# Shaping a minibinder for a ribosomal subunit interface protein

The target is a bacterial ribosomal subunit interface protein, or possibly one domain of it.

Target sequence: MNIIINEQKLKISDRLRQRIQNKFDKGLEKFLRNYQEDLKVASLSIEKLARAGYQIKFDMNLPGLPINIKDTHKVLIDGVVRVRNQAKRQIKKYLEKLRPY

The starting design, a 93-residue minibinder: SEELEQLLIELKHTLKKYSKVSKKMSKKQAKRAKKKVGNPFVNFLFFRKKYLAQLGKGTKEEAIAINQFMNALADFLDAMQDVVEDYKEEMSQ

The site spans the target's helical residues R15, R19, K23, K26, K30, I77, D78 and R84, strand residues K48 and Y54, and loop residues S13, K74 and V75. The binder faces it with helices 1 and 3.

All structures and binding effects here are computed, not measured. Each variant applies its swaps to the reference, the best binder so far.

## Variant 1

Problem: What is the expected effect of E10I, N67E, N71A and A74E on binding?

Solution: They are expected to diminish it greatly. In the reference, binder E10 forms a salt bridge with target R19 and rests against target V75 and I77, while binder N67, N71 and A74 surround target R15. The variant cannot be placed reliably, so no single swap can be blamed.

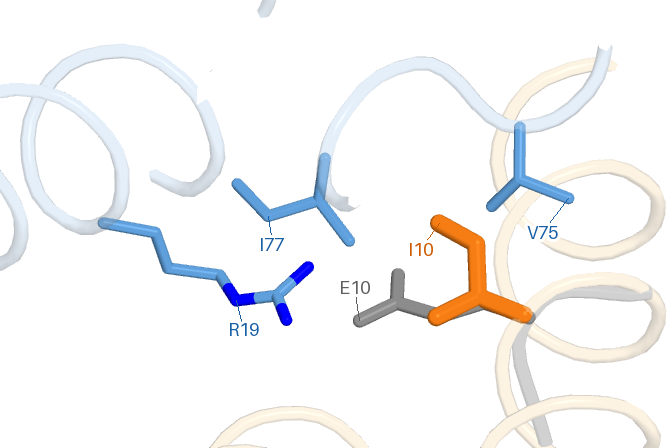
E10I laid onto the earlier pose, with the old side chain gray, the new one orange, and target R19, V75 and I77 blue. Only one of the repeated predictions is pictured each time, with dashes for its possible hydrogen bonds; only those that persist from model to model count as bonds in the text.

## Variant 2

Problem: What does K17R do to binding?

Solution: It is predicted to enhance binding. Arginine keeps lysine's helix 1 salt bridge to target D78, and its broad guanidinium group may suit that carboxylate better. Elsewhere, binder D86 gains a salt bridge to target K26, while binder H13 loosens from target K74. K17R is carried forward.

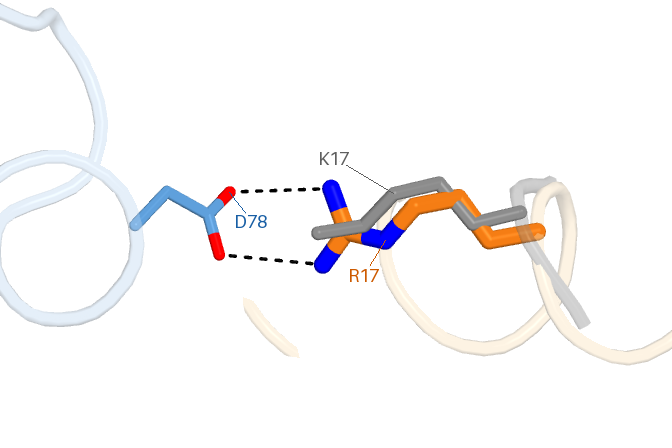
K17R beside target D78.

## Variant 3

Problem: How does the E3R, Q6T, E10D, H13L variant compare with the reference?

Solution: Its predicted affinity falls far short. No reliable pose emerges after these helix 1 changes. Binder E3 normally pairs with target R15, which arginine could repel, but losing binder Q6's hydrogen bond to target Y54 or shortening binder E10 could also contribute.

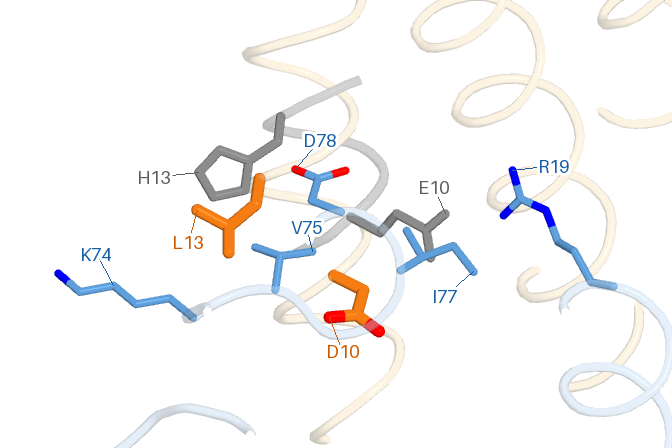
E10D and H13L near target R19, K74, V75, I77 and D78.

## Variant 4

Problem: What effect should we expect from E3Q?

Solution: It is expected to diminish binding. Binder E3 hydrogen-bonds to target S13 and forms a salt bridge with target R15, whereas glutamine only grazes the serine. Binder N67, M70 and N71 also lose hold of that arginine, although binder D75 picks it up. Glutamine is similar in size, so the charge probably matters.

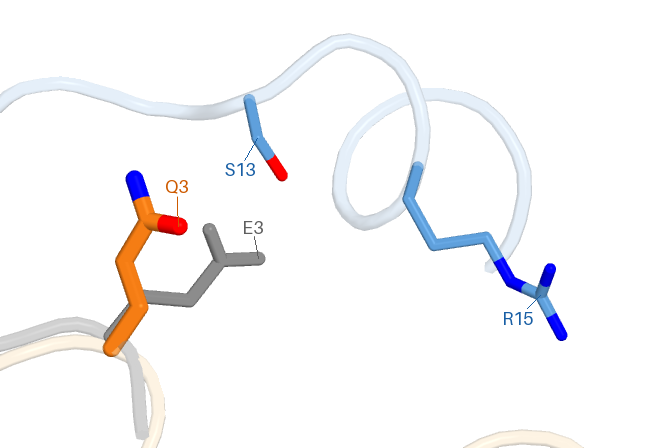
E3Q beside target S13 and R15.

## Variant 5

Problem: What does Q81T do to binding?

Solution: It leaves predicted binding about unchanged. The shorter threonine gives up a helix 3 hydrogen bond to target K23, and binder D86 loses its bridge to target K26. Perhaps in compensation, binder A74 meets target R19, and binder E85 reaches target V81 and N85. The reference keeps Q81.

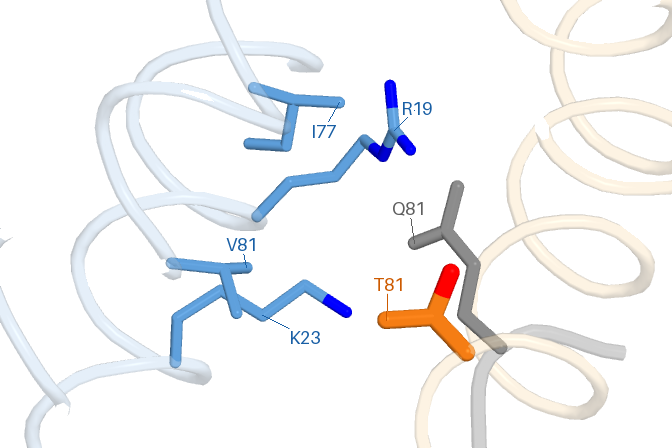
Q81T near target R19, K23, I77 and V81.

## Variant 6

Problem: How does the E5H, H13F, I66L, N71D variant compare in affinity?

Solution: It is predicted to outperform the reference. Where histidine made only glancing contact, binder F13 lays its nonpolar ring against target K74 and V75. Binder D71 turns a hydrogen bond with target R15 into a salt bridge, and binder N67 gains a backbone hydrogen bond to that arginine.

Binder positions 5 and 66 make no lasting target contact before or after. F13 and D71 are thus the plausible contributors, though neither is tested alone. All four swaps are carried forward.

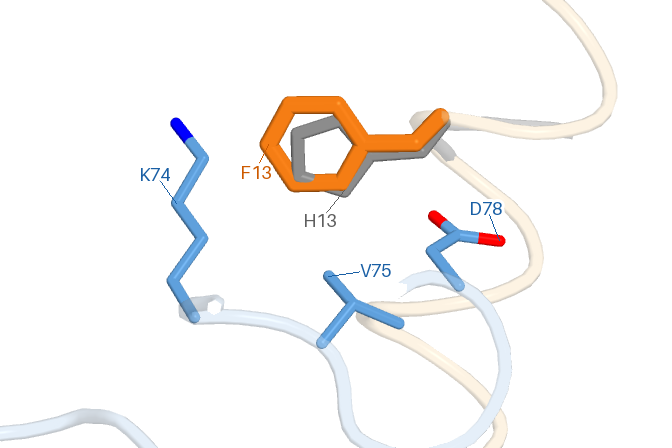
H13F beside target K74, V75 and D78.

## Variant 7

Problem: What is the expected effect of M70Y?

Solution: It is expected to diminish binding sharply. Binder M70 lies against target R15 from helix 3, but tyrosine makes no lasting contact. The backbone hydrogen bond between binder N67 and target R15 also goes, while binder E2 and Q6 gain contacts with target Y54. A rigid ring may fit poorly where flexible methionine can adapt.

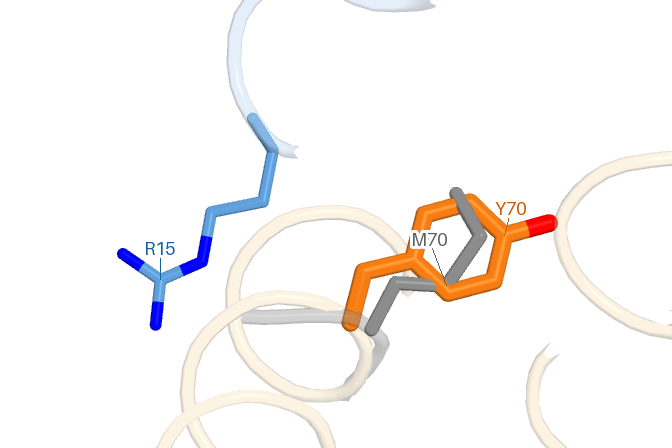
M70Y beside target R15.

## Variant 8

Problem: What does A74E do to binding?

Solution: It is predicted to impair binding severely. Glutamate keeps alanine's contacts with target R15 and R19, and even adds a salt bridge to the former. However, binder D78 and D82 lose their snug fit against target R19 and K26, and binder E10 comes close to the like-charged target D78. The larger side chain may shift the helices, costing more than its new bridge returns.

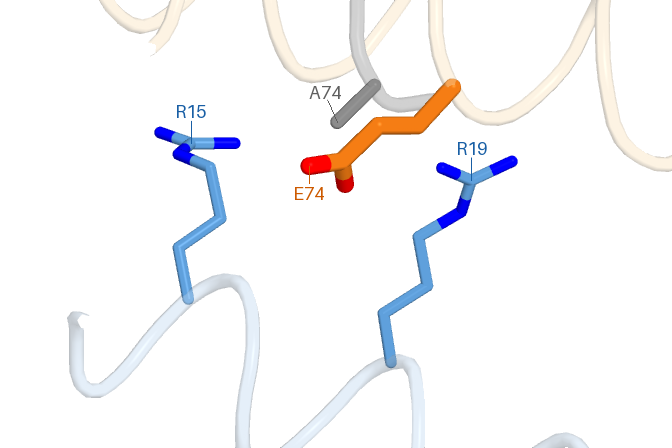
A74E beside target R15 and R19.

## Variant 9

Problem: How does the M25L variant compare in affinity?

Solution: It matches the reference closely in the prediction. Neither side chain at this binder loop position holds on to the target. Binder D78 fits less closely against target R19, and binder Q81 loses its hydrogen bond to target K23, apparently at little cost. The reference keeps M25.

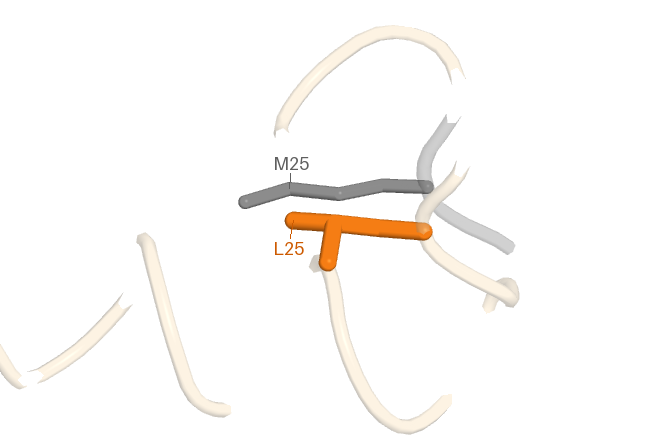
M25L, with no target residue close enough to draw.

## Variant 10

Problem: What should we expect from R17N, M70E, A74W and D78Y?

Solution: They are expected to diminish binding greatly, and the variant has no dependable pose. The swaps remove the charges with which binder R17 pairs with target D78, and binder D78 with target R19 and K23. They also alter both nonpolar contacts with target R15. Lost attraction and crowding are both plausible causes.

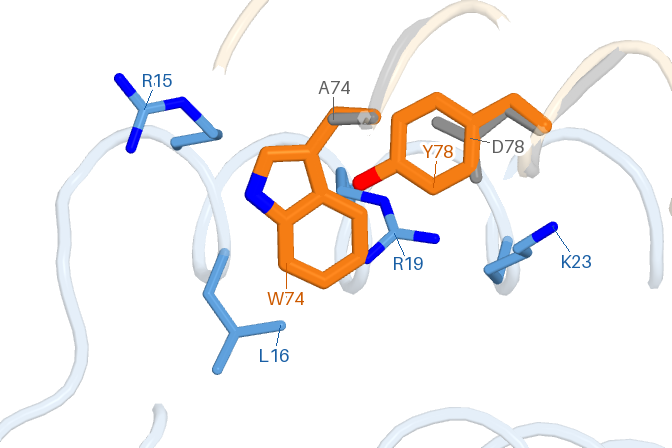
D78Y and A74W laid onto the earlier pose, near target R15, L16, R19 and K23.

## Variant 11

Problem: What do L7F, E10D, R17F and D82S do to binding?

Solution: They are predicted to impair it severely. Binder F7 gains contact with target R15, L16 and R19, and binder D10 still bridges to target R19, though it loses target V75. Binder F17 and S82 give up the salt bridges to target D78 and K26. The added aromatic contact apparently cannot offset the combined losses.

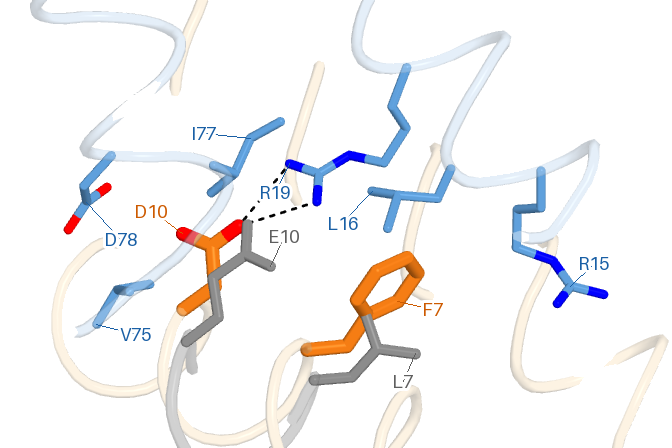
E10D and L7F near target R15, L16, R19, V75, I77 and D78.

## Variant 12

Problem: How does the E3D variant compare in affinity?

Solution: It is predicted to fall short of the reference. Aspartate keeps the charge but is one methylene shorter, and it loses both the hydrogen bond to target S13 and the salt bridge to target R15. Together with E3Q, this suggests that the position needs reach as well as charge.

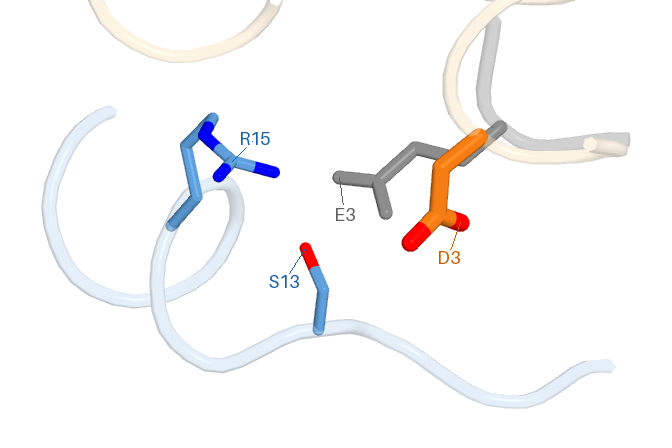
E3D beside target S13 and R15.

## Variant 13

Problem: What is the expected effect of E3R, Q6H, E10D and E85D?

Solution: They are expected to diminish binding sharply. The original side chains engage target S13, R15, Y54, R19 and R84. Reversing one charge and shortening two acids could disrupt several of these links, but without a trustworthy pose we cannot say which.

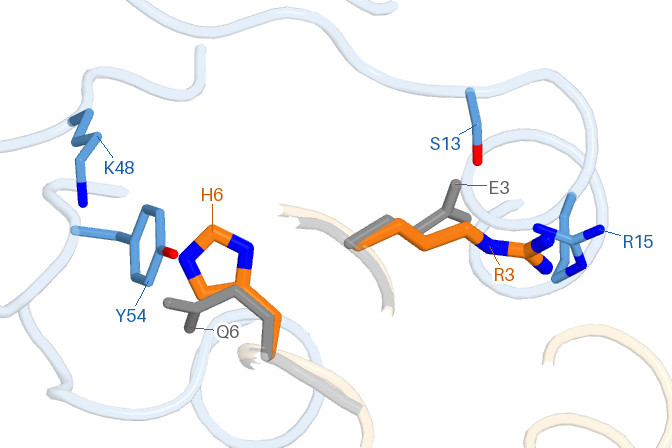
E3R and Q6H laid onto the earlier pose, near target S13, R15, K48 and Y54.

## Variant 14

Problem: What do E2H, Q6L, D78R and E85D do to binding?

Solution: They are predicted to impair it greatly. Binder R78 loses aspartate's bridges to target R19 and K23, which fits with placing a positive charge against a basic surface. Binder D85 no longer reaches target R84, binder L6 cannot hydrogen-bond to target Y54, and binder H2 loses a faint contact with target K48. Their separate costs are unknown.

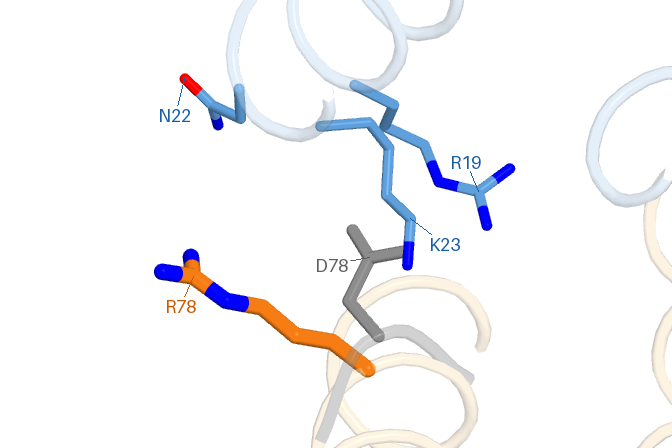
D78R near target R19, N22 and K23.

## Variant 15

Problem: How does the E3A variant compare in affinity?

Solution: It falls short of the reference in the prediction. Alanine reaches neither target S13 nor R15, and no other contact changes. This is the cleanest evidence that binder E3's own interactions contribute.

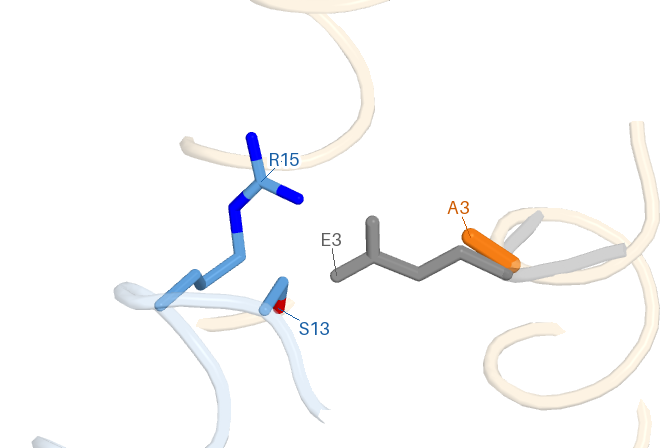
E3A beside target S13 and R15.

## Variant 16

Problem: What should we expect from E3L, R17N, D71E and L77Y?

Solution: They are expected to diminish binding severely, with no reliable placement on the target. Binder positions 3 and 17 lose the charges that pair with target R15 and D78. The acid at binder position 71 also lengthens, and a ring replaces a leucine that only brushed target R19. The lost charges are plausible but unproven causes.

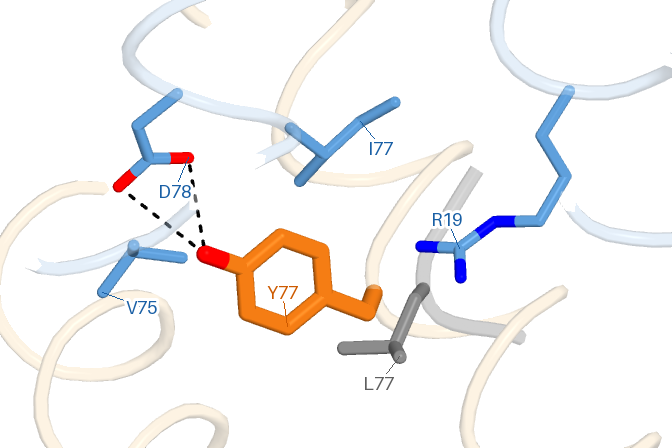
L77Y near target R19, V75, I77 and D78.

## Variant 17

Problem: What does E10L do to binding?

Solution: It is predicted to impair binding drastically, and this swap alone leaves the pose uncertain. Leucine might seem suited to target V75 and I77, but it cannot replace the salt bridge to target R19. Glutamate probably serves both needs, with its methylenes against the nonpolar residues and its carboxylate at the arginine.

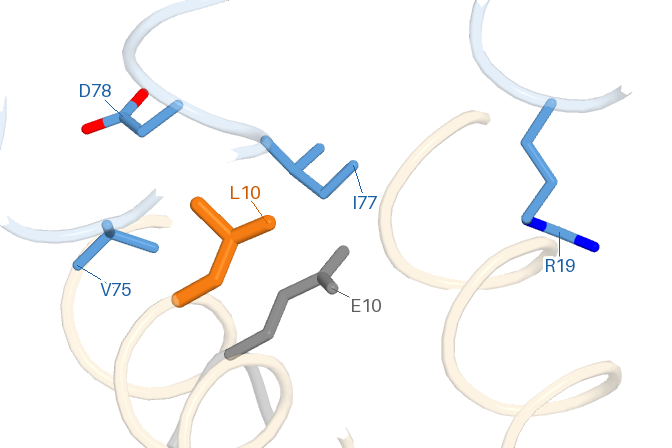
E10L near target R19, V75, I77 and D78.

## Variant 18

Problem: How does the E3L, L7V, D71W, L77P variant compare in affinity?

Solution: It is predicted to fall far short of the reference, and no credible pose emerges. Binder E3 and D71, the acids that pair with target R15, are both replaced. Binder L7 and L77 only skim target R19, but proline could distort helix 3, so the cause may include folding.

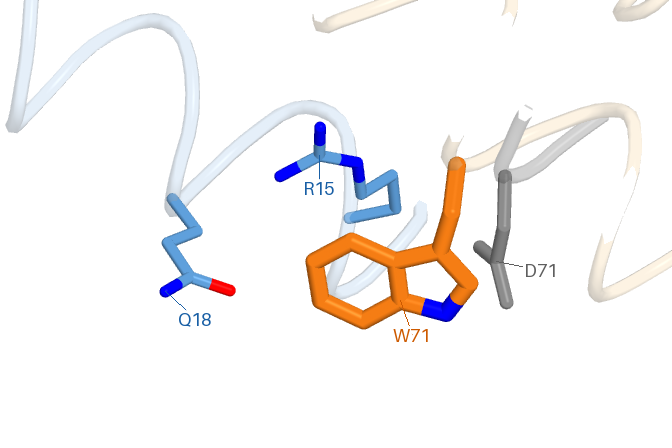
D71W beside target R15 and Q18.

## Variant 19

Problem: What is the expected effect of E10K, F13Y, D78V and Q81R?

Solution: They are expected to diminish binding greatly, and the pose is unresolved. Target R19 loses its acidic partners at binder positions 10 and 78, while new positive charges arrive near target R19 and K23. Repulsion is plausible, and the effect of adding a hydroxyl to binder F13 cannot be separated out.

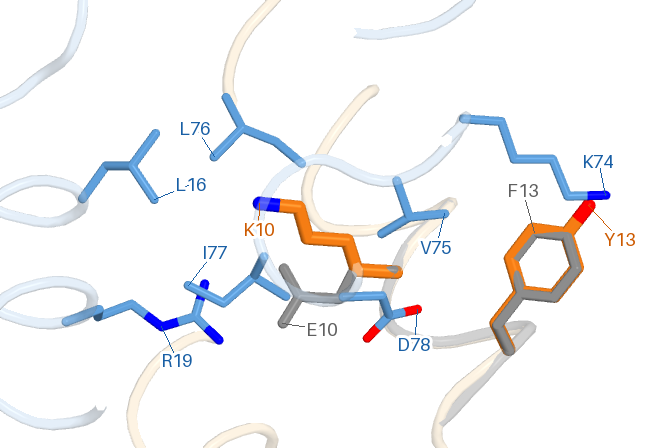
E10K and F13Y laid onto the earlier pose, near target R19, K74, V75, I77 and D78.

## What this target wants from a binder

The best design is variant 6, which carries E5H, H13F, K17R, I66L and N71D. It has a confidently modelled interface and is predicted to bind better than the starting design.

Final sequence: SEELHQLLIELKFTLKRYSKVSKKMSKKQAKRAKKKVGNPFVNFLFFRKKYLAQLGKGTKEEAIALNQFMDALADFLDAMQDVVEDYKEEMSQ

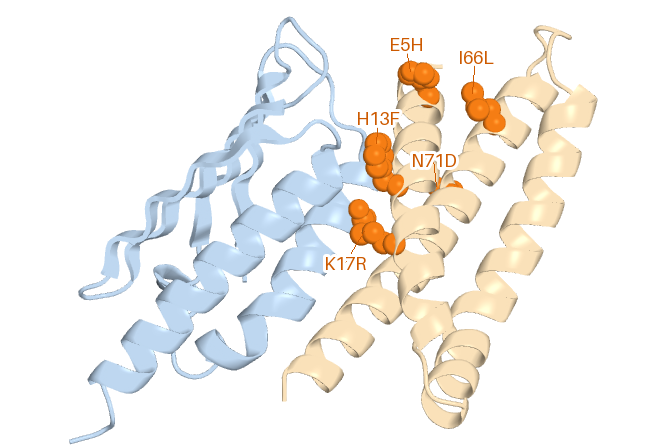
The final complex, with the target pale blue, the binder pale orange and the changed side chains as orange spheres.

The predictions favor well-placed acids against this largely basic site. On helix 1, single swaps support glutamate at binder position 10, facing target R19, and at position 3, facing target S13 and R15. They also favor arginine over lysine at binder position 17, opposite target D78. With less direct evidence, binder F13 suits target K74 and V75, and binder Q6 suits target Y54.

On helix 3, the predictions favor flexible M70 and small A74 against target R15. The best model also pairs binder D71 with target R15, binder D78 with target R19 and K23, binder D82 and D86 with target K26, and binder E85 with target R84, although none of these acids is tested alone. Binder positions 25 and 81 tolerate the swaps tried singly.

The predictions argue against neutralizing binder E3 or E10, shortening E3, putting tyrosine at binder position 70 or glutamate at 74, and probably against placing positive charges opposite the target's arginines. Even a new salt bridge can lower predicted affinity if the surrounding fit suffers.